# Nanobody design against large ribosomal subunit protein uL29

Target, uL29 from unclassified Gammaproteobacteria: MISSDLIESSEKELQEKIDQLSKELFELRMQKSIGQLGQSHMLKQVKKEIARVKTLINRRKKEEVAS

Starting nanobody, numbered sequentially along the chain: QVQLVESGGGLVQAGDSLRLSCAASGRTIGTYAMGWFRQALGKEREFVAVIQGSEDSTYYTDSVKGRFTISRDNAKNTVYLQMNSLKPEDTAVYYCARSLVTYIVNPQPESKYKYWGQGTQVTVSS

Here is the predicted structure of the unmutated complex.
């Protein structure tokens, strides 16, 4: 489900969000590899959040071309 | 844009309590990780506490553990910092911050937070 805050975000804000999420995903993967990941479901949740943002970016690109 | 406005600061005595509020307008704090930072005169701004957007997990800097409690009320789009057993070394301008993500693995760096409030002064006299 795409939130209202996400829909209101600019393309720059969406890219910044992806950049931040990617850093958090990397850190979660590092914690898992050294056996210190206490919240294993967070990997799946972060991946889902990235996918939602990319879906919105792609929808906006299609709308821009169609006009 | 997200606008964050802190309130609840003031002058108190050592041992007193204060509750800071951080109200957001324009856009929701929703499930974003939210933090409190503070800056004492002549020092760099330092991390105080975070409340994560997922599962409401919290983390505190060592000097405030057991004394400060961060909480959120999404219906009011507001984050709180309950400060008990205040000490003169807690004197600082307190800042609220919102991240771009629901969970921050290492919440201490300021660079993890995108939107910042103007700050509210807390002064604790001995």
């Amino acid at each position: 489900m795409i939130s209202s805050d996400l829909i209101e975000s600019s393309e720059k804000e969406l890219q910044e969000k992806i950049d931040q999420l990617s850093k958090e995903l990397f850190e979660l993967r590092m914690q898992k590899s050294i056996g210190q990941l206490g919240q294993s479901h967070m990997l799946k949740q972060v991946k889902k959040e990235i996918a939602r943002v990319k879906t919105l970016i792609n929808r906006r690109k299609k709308e821009e071309v169609a006009s | 844009q997200v606008q964050l406005v802190e309130s609840g600061g003031g002058l108190v005595q050592a041992g007193d309590s204060l509750r800071l509020s951080c109200a957001a307008s324009g856009r929701t704090i929703g499930t974003y990780a939210m933090g409190w930072f503070r800056q004492a005169l002549g020092k760099e701004r330092e991390f105080v506490a975070v409340i994560q957007g997922s599962e409401d997990s919290t983390y505190y800097t060592d000097s405030v553990k057991g004394r400060f409690t961060i909480s959120r009320d999404n219906a009011k789009n507001t984050v709180y910092l309950q400060m008990n057993s205040l000490k003169p070394e807690d004197t600082a301008v307190y800042y609220c911050a919102r991240s771009l993500v629901t969970y921050i693995v290492n919440p201490q760096p300021e660079s993890k937070y995108k939107y910042w409030g103007q700050g509210t002064q807390v002064t604790v006299s001995s």

All structures and outcomes here are computed predictions, unverified by experiment.

## Candidate 1: p.Val105Leu

Any binding benefit from p.Val105Leu over the reference, meaning the best design so far?

Result: No predicted benefit, no harm. In the binder's CDR3, leucine keeps valine's backbone hydrogen bond to target Glu24 and its packing against Glu27 and Leu28. It also reaches target Gln31, and binder Thr28 meets target Asp5, without apparent reward. The starting design remains the reference.

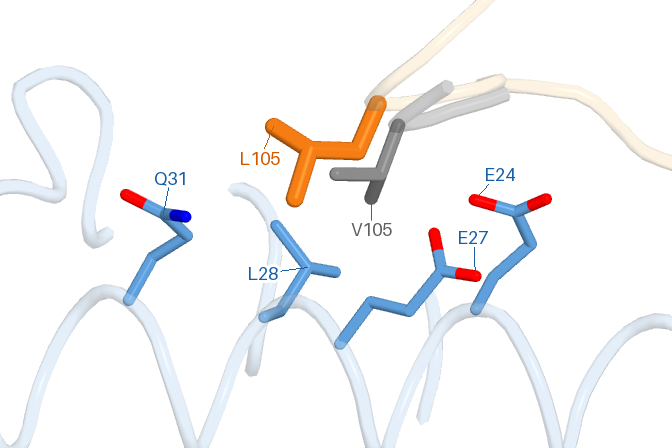
p.Val105Leu beside target Glu24, Glu27, Leu28 and Gln31, with the old side chain gray, the new one orange and target residues blue. These views use one predicted model apiece and draw its polar contacts as dashes; the discussion ignores those that don't recur across predictions.

## Candidate 2: p.Ile29Leu

Does p.Ile29Leu lose or gain affinity?

Result: Neither is predicted, so the reference stands. Neither isomer makes lasting contact with the target from this CDR1 position, which probably explains the indifference.

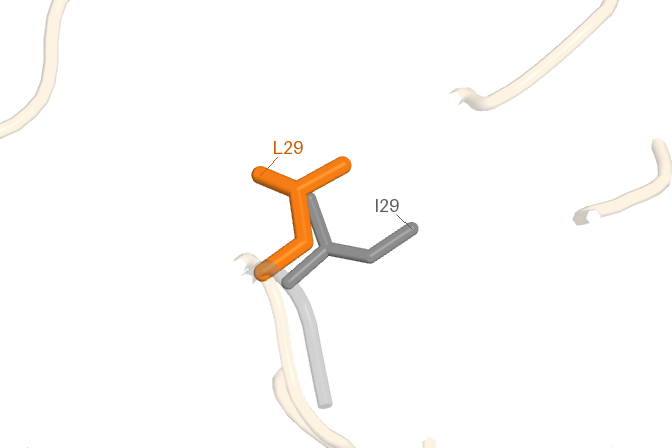
p.Ile29Leu, with no target residue near enough to draw.

## Candidate 3: p.Arg27Val/p.Tyr32Val/p.Leu100Phe/p.Asn106Asp

Is this combination likely to harm binding?

Result: Yes, it is predicted to be harmful and is dropped. No reliable bound arrangement emerges. In the reference's CDR1, Arg27 forms salt bridges with target Asp5 and Glu13, and Tyr32 hydrogen-bonds to Asp5. Valine can do neither. In CDR3, phenylalanine enlarges Leu100, which rests against target Glu16 and Lys17, while Asp106 puts negative charge near target Glu24 and Glu27. Any of these could contribute.

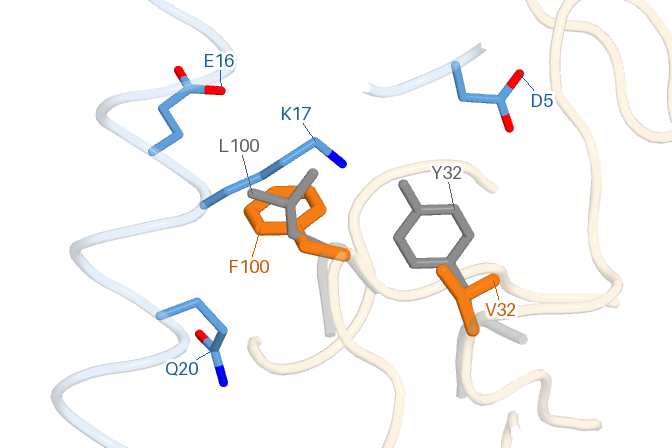
p.Leu100Phe and p.Tyr32Val with target Asp5, Glu16, Lys17 and Gln20.

## Candidate 4: p.Arg27Phe/p.Leu100Pro/p.Asn106Gly/p.Lys112Phe

Would these mutations disrupt binding?

Result: Yes, severe disruption is predicted, and they are discarded. The model cannot place this binder dependably. Phenylalanines remove the positive charges of binder Arg27 and Lys112, the latter paired with target Glu24 and Glu27. Proline constrains the binder's backbone where Leu100 hydrogen-bonds to target Lys17, and Gly106 may loosen CDR3. Their individual effects cannot be separated.

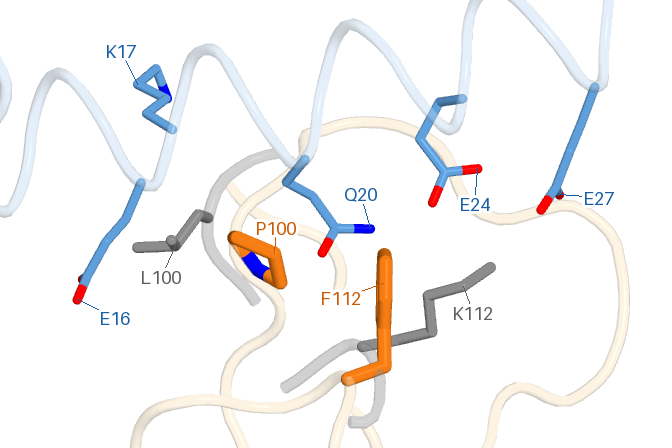
p.Lys112Phe and p.Leu100Pro laid onto the reference's pose, with target Glu16, Lys17, Gln20, Glu24 and Glu27.

## Candidate 5: p.Gly26Leu

Does p.Gly26Leu help or hurt?

Result: Neither, by prediction, and the reference is unchanged. This CDR1 position only grazes target Glu8 with either residue, so the added hydrophobic bulk apparently finds little to pack against.

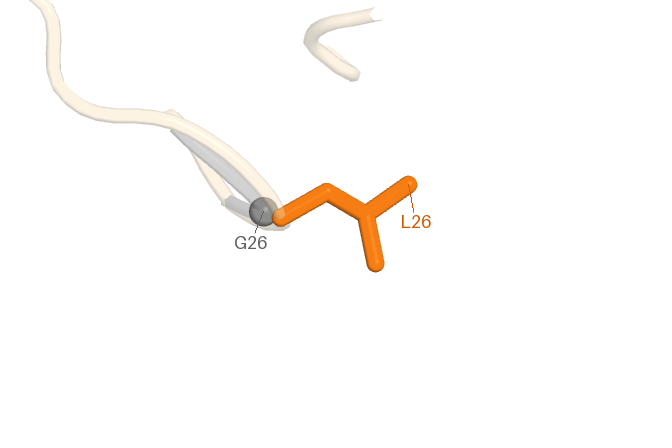
p.Gly26Leu, with no target residue within drawing range.

## Candidate 6: p.Asn106Gln

Any binding benefit from p.Asn106Gln?

Result: No benefit or harm is expected, so it is set aside. Binder Asn106 brushes target Glu24 and Glu27, while the longer amide brushes only Glu27. Elsewhere, binder Thr28 packs against target Asp5, and binder Lys112 gains a backbone hydrogen bond with target Gln20, to no evident advantage.

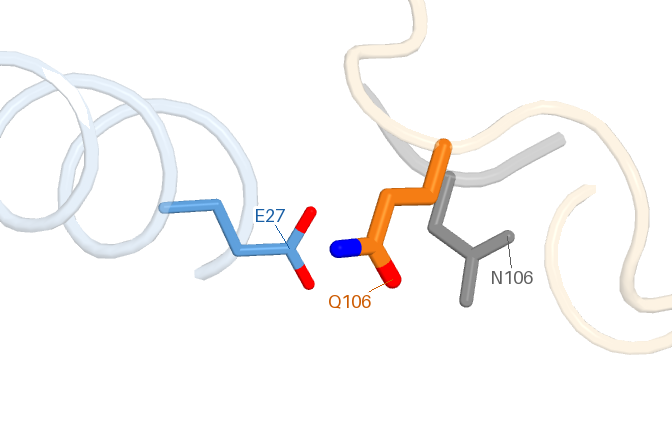
p.Asn106Gln beside target Glu27.

## Candidate 7: p.Arg98Glu/p.Leu100Tyr/p.Tyr103Glu/p.Ile104Leu

Does this CDR3 variant lose or gain affinity?

Result: It loses a great deal of predicted affinity and is rejected. No trustworthy complex is found. Glu98 reverses the charge that paired with target Asp5, and Glu103 replaces a ring packed against target Met42. Adding acids opposite an acidic surface is a plausible cause, though the bulkier Tyr100 and the changed branching at binder position 104, near target Glu24, may also matter.

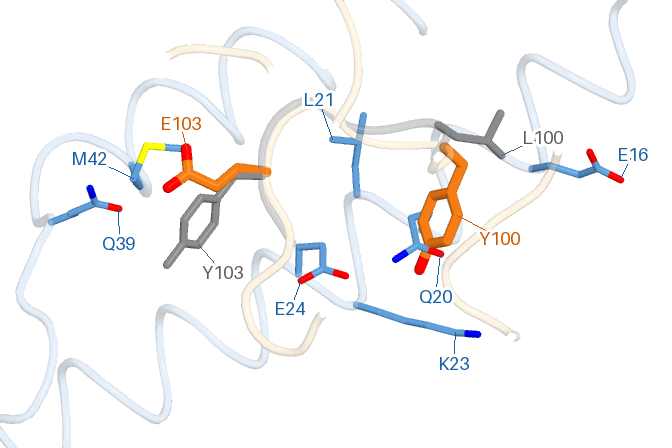
p.Tyr103Glu and p.Leu100Tyr laid onto the reference's pose, with target Glu16, Gln20, Leu21, Lys23, Glu24, Gln39 and Met42.

## Candidate 8: p.Thr102Ser

Is p.Thr102Ser likely to harm binding?

Result: No, it is predicted to be neutral, and the reference stays. Thr102 in CDR3 hydrogen-bonds to target Glu49, whereas serine only skims it despite keeping a hydroxyl. Binder Thr28 gains packing against target Asp5. The hydrogen bond seems dispensable here.

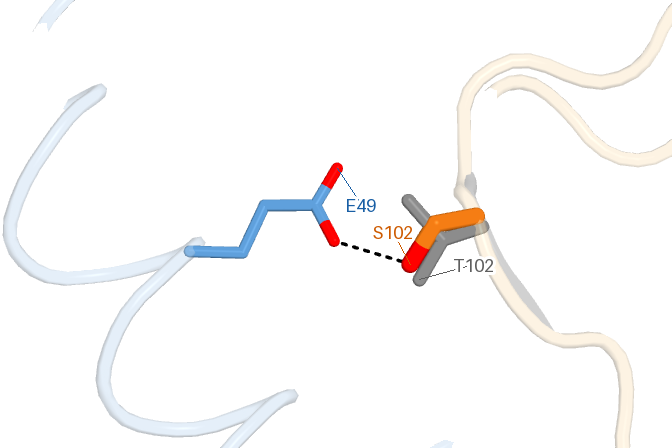
p.Thr102Ser beside target Glu49.

## Candidate 9: p.Gln52Met

Would p.Gln52Met disrupt binding?

Result: No, it enhances predicted binding and becomes the reference. Neither residue holds a steady target contact at this CDR2 position, so the benefit may be indirect. Binder Tyr59 gains a hydrogen bond to Gln39 in a target loop, and binder Ser99 gains one to the helical Gln20. Methionine may help the binder's loops settle, although binder Arg98 now lies near the similarly charged target Lys17.

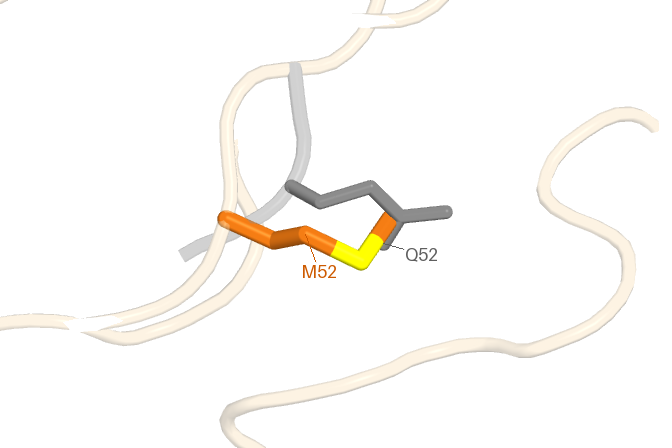
p.Gln52Met, with no target residue close enough to show.

## Candidate 10: p.Tyr103Trp

Does p.Tyr103Trp help or hurt?

Result: It hurts predicted binding, so tyrosine stays. In this reference, binder Tyr103 packs against target Met42 and Gln45. Tryptophan keeps Met42 but trades Gln45 for Gln39, and binder Tyr59 loses its hydrogen bond to that same Gln39. The larger ring may be intruding on a neighboring interaction.

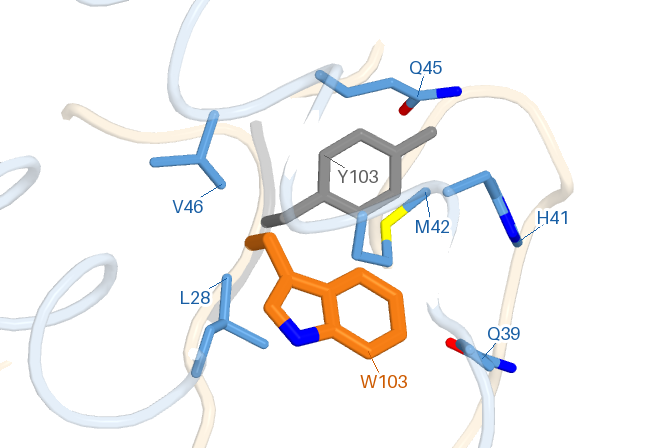
p.Tyr103Trp among target Leu28, Gln39, His41, Met42, Gln45 and Val46.

## Candidate 11: p.Asp56Gly/p.Arg98Lys/p.Asn106Gln/p.Pro109Arg

Any binding benefit from this set?

Result: Yes, a predicted benefit, and all four mutations enter the new reference. Lys98 gives up arginine's salt bridge to target Asp5 but also escapes its proximity to target Lys17. Gly56 removes a CDR2 acid without contacting the target, while Arg109, like Gln106, lightly touches target Glu27. Binder Lys112 gains packing against target Glu24, and binder Tyr115 loses its hydrogen bond to target Glu13. A more positive binder may suit this acidic surface, but no single mutation can be credited.

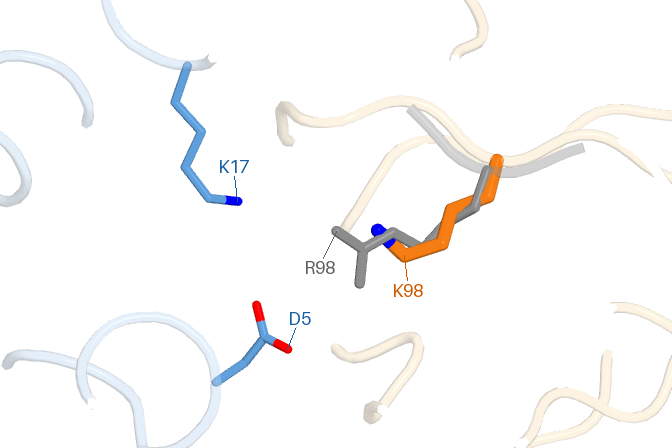
p.Arg98Lys with target Asp5 and Lys17.

## Candidate 12: p.Met52Ile/p.Tyr103Phe/p.Val105Leu/p.Arg109Leu

Does this variant lose or gain affinity?

Result: It loses predicted affinity and is not kept. Binder Met52 packs against target Met42 in the current reference, a contact the branched isoleucine lacks. Leu109 gives up arginine's charge and its glancing contact with target Glu27. Phe103 adds target Val46 and Leu105 adds target Gln31, but the extra packing evidently does not rescue the combination.

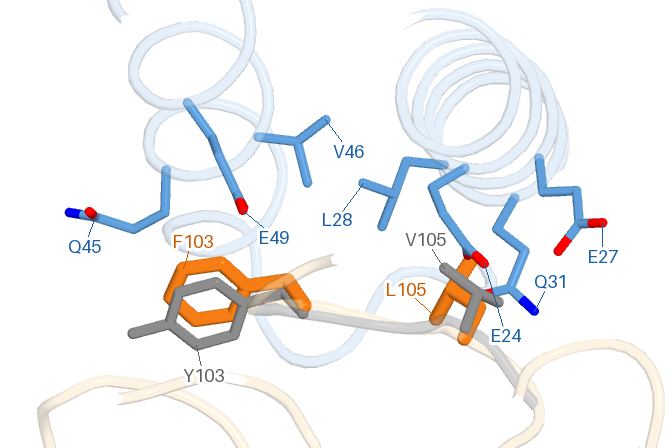
p.Tyr103Phe and p.Val105Leu with target Glu24, Glu27, Leu28, Gln31, Gln45, Val46 and Glu49.

## Candidate 13: p.Tyr103Phe

Is p.Tyr103Phe alone likely to harm binding?

Result: Yes, harm is predicted, and the reference holds. Both rings pack against target Met42 and Gln45, so the contacts do not explain why losing the hydroxyl matters. This mutation may account for some of the previous candidate's decline.

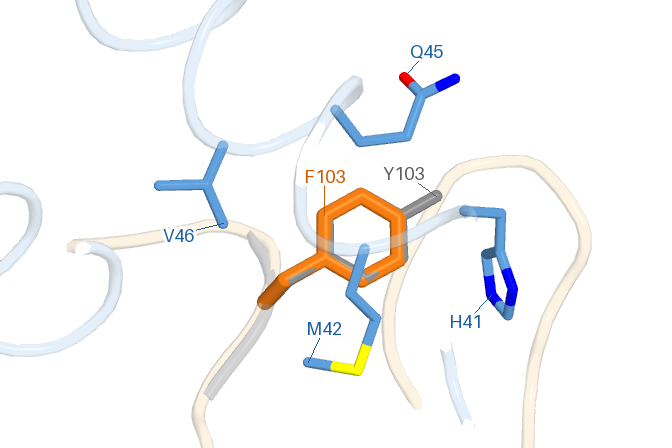
p.Tyr103Phe beside target His41, Met42, Gln45 and Val46.

## Candidate 14: p.Tyr59Leu/p.Ser99Thr/p.Ile104Leu/p.Arg109Gly

Would this combination disrupt binding?

Result: Yes, modelled binding falls sharply, and it is dropped. Leu59 loses tyrosine's hydrogen bond and packing with target Gln39, while Thr99 fails to keep serine's hydrogen bond to target Gln20. Leu104 sits more loosely against target Glu24, and Gly109 leaves target Glu27. Binder Leu100 gains packing with target Lys17 and a backbone hydrogen bond with Gln20, apparently too little to compensate.

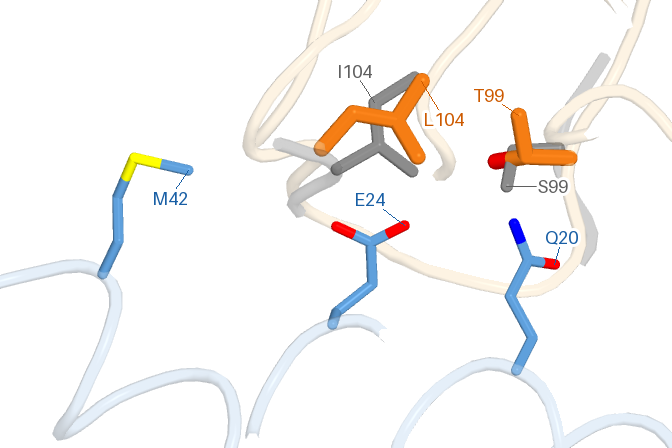
p.Ile104Leu and p.Ser99Thr with target Gln20, Glu24 and Met42.

## Candidate 15: p.Ile104Leu

Does p.Ile104Leu alone help or hurt?

Result: Neither, according to the model, so isoleucine stays. Leucine exchanges packing against target Glu24 for light contact with Gln20, Glu24 and Met42, while binder Val105 picks up packing against Glu24. This suggests that the previous candidate's loss depends mainly on its other mutations.

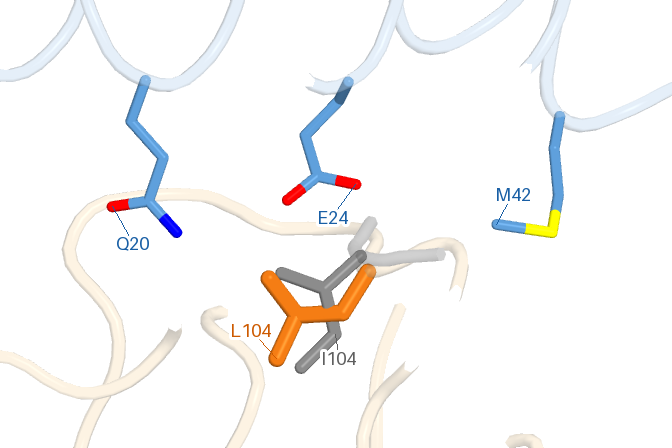
p.Ile104Leu near target Gln20, Glu24 and Met42.

## Candidate 16: p.Tyr103Asp

Any binding benefit from p.Tyr103Asp?

Result: None. It is a predicted liability and is rejected. Aspartate abandons the ring's packing against target Met42 and Gln45 and brings negative charge near target Glu49. Lost packing and repulsion probably both contribute.

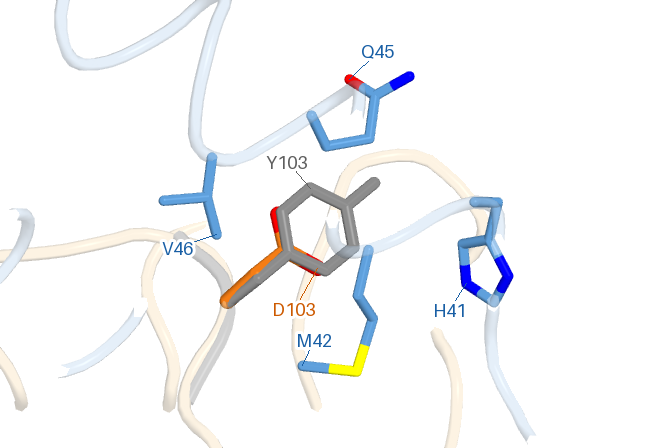
p.Tyr103Asp with target His41, Met42, Gln45 and Val46.

## Candidate 17: p.Tyr32Asp/p.Tyr59Asp/p.Ser99Arg/p.Arg109Leu

Does this variant lose or gain affinity?

Result: Predicted affinity drops steeply, so the reference remains. The binder's placement becomes uncertain. Aspartates replace Tyr32, which hydrogen-bonds to target Asp5 and Lys17, and Tyr59, which holds target Gln39. Arginine may crowd the spot where binder Ser99 meets target Gln20, and Leu109 removes a positive charge near target Glu27. Blame cannot be assigned individually.

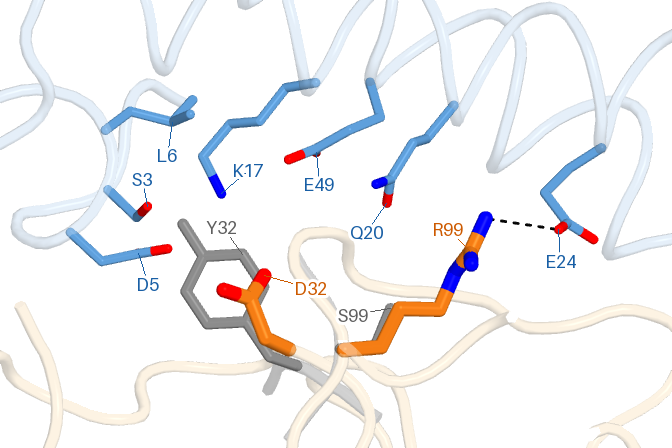
p.Tyr32Asp and p.Ser99Arg with target Ser3, Asp5, Leu6, Lys17, Gln20, Glu24 and Glu49.

## The final design and the target's preferences

The best design is candidate 11, carrying p.Gln52Met/p.Asp56Gly/p.Arg98Lys/p.Asn106Gln/p.Pro109Arg. Its predicted binding is far better than the starting design's, with moderate confidence in the interface.

Final sequence: QVQLVESGGGLVQAGDSLRLSCAASGRTIGTYAMGWFRQALGKEREFVAVIMGSEGSTYYTDSVKGRFTISRDNAKNTVYLQMNSLKPEDTAVYYCAKSLVTYIVQPQRESKYKYWGQGTQVTVSS

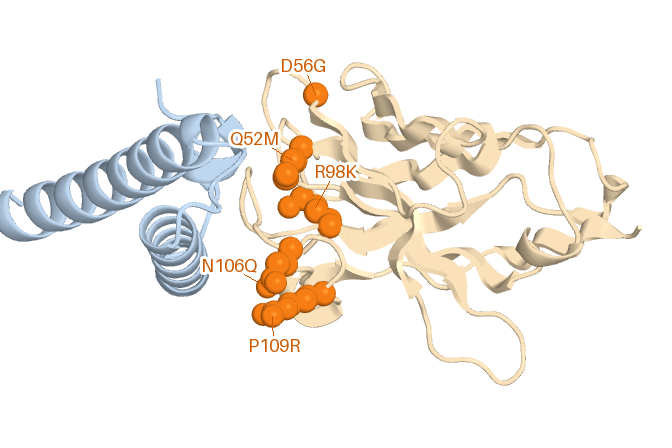
The final complex, with the target pale blue, the binder pale orange and side chains that differ from the start as orange spheres.

The predictions favor positive side chains facing the target's helical acids: binder Arg27 at Asp5, Glu8 and Glu13, binder Lys114 at Glu16, and binder Lys112 at Glu24 and Glu27. Between these, hydrophobic binder residues Leu100, Val101, Ile104 and Val105 lie along the target from Glu16 to Leu28. Leucine is tolerated at binder positions 104 and 105.

Around target Met42, the predictions favor methionine at binder position 52 and tyrosine at 103, where tryptophan, phenylalanine and aspartate each fare worse. They also favor keeping the hydrogen-bonding hydroxyls of binder Tyr32, Tyr59 and Ser99, which face target Asp5, Gln39 and Gln20 respectively.

They argue against placing acids near the target's acids, removing the binder's positive charges, or replacing several contact residues at once. Most of that evidence comes from combined mutations, so it is firmer for the pattern than for any single position.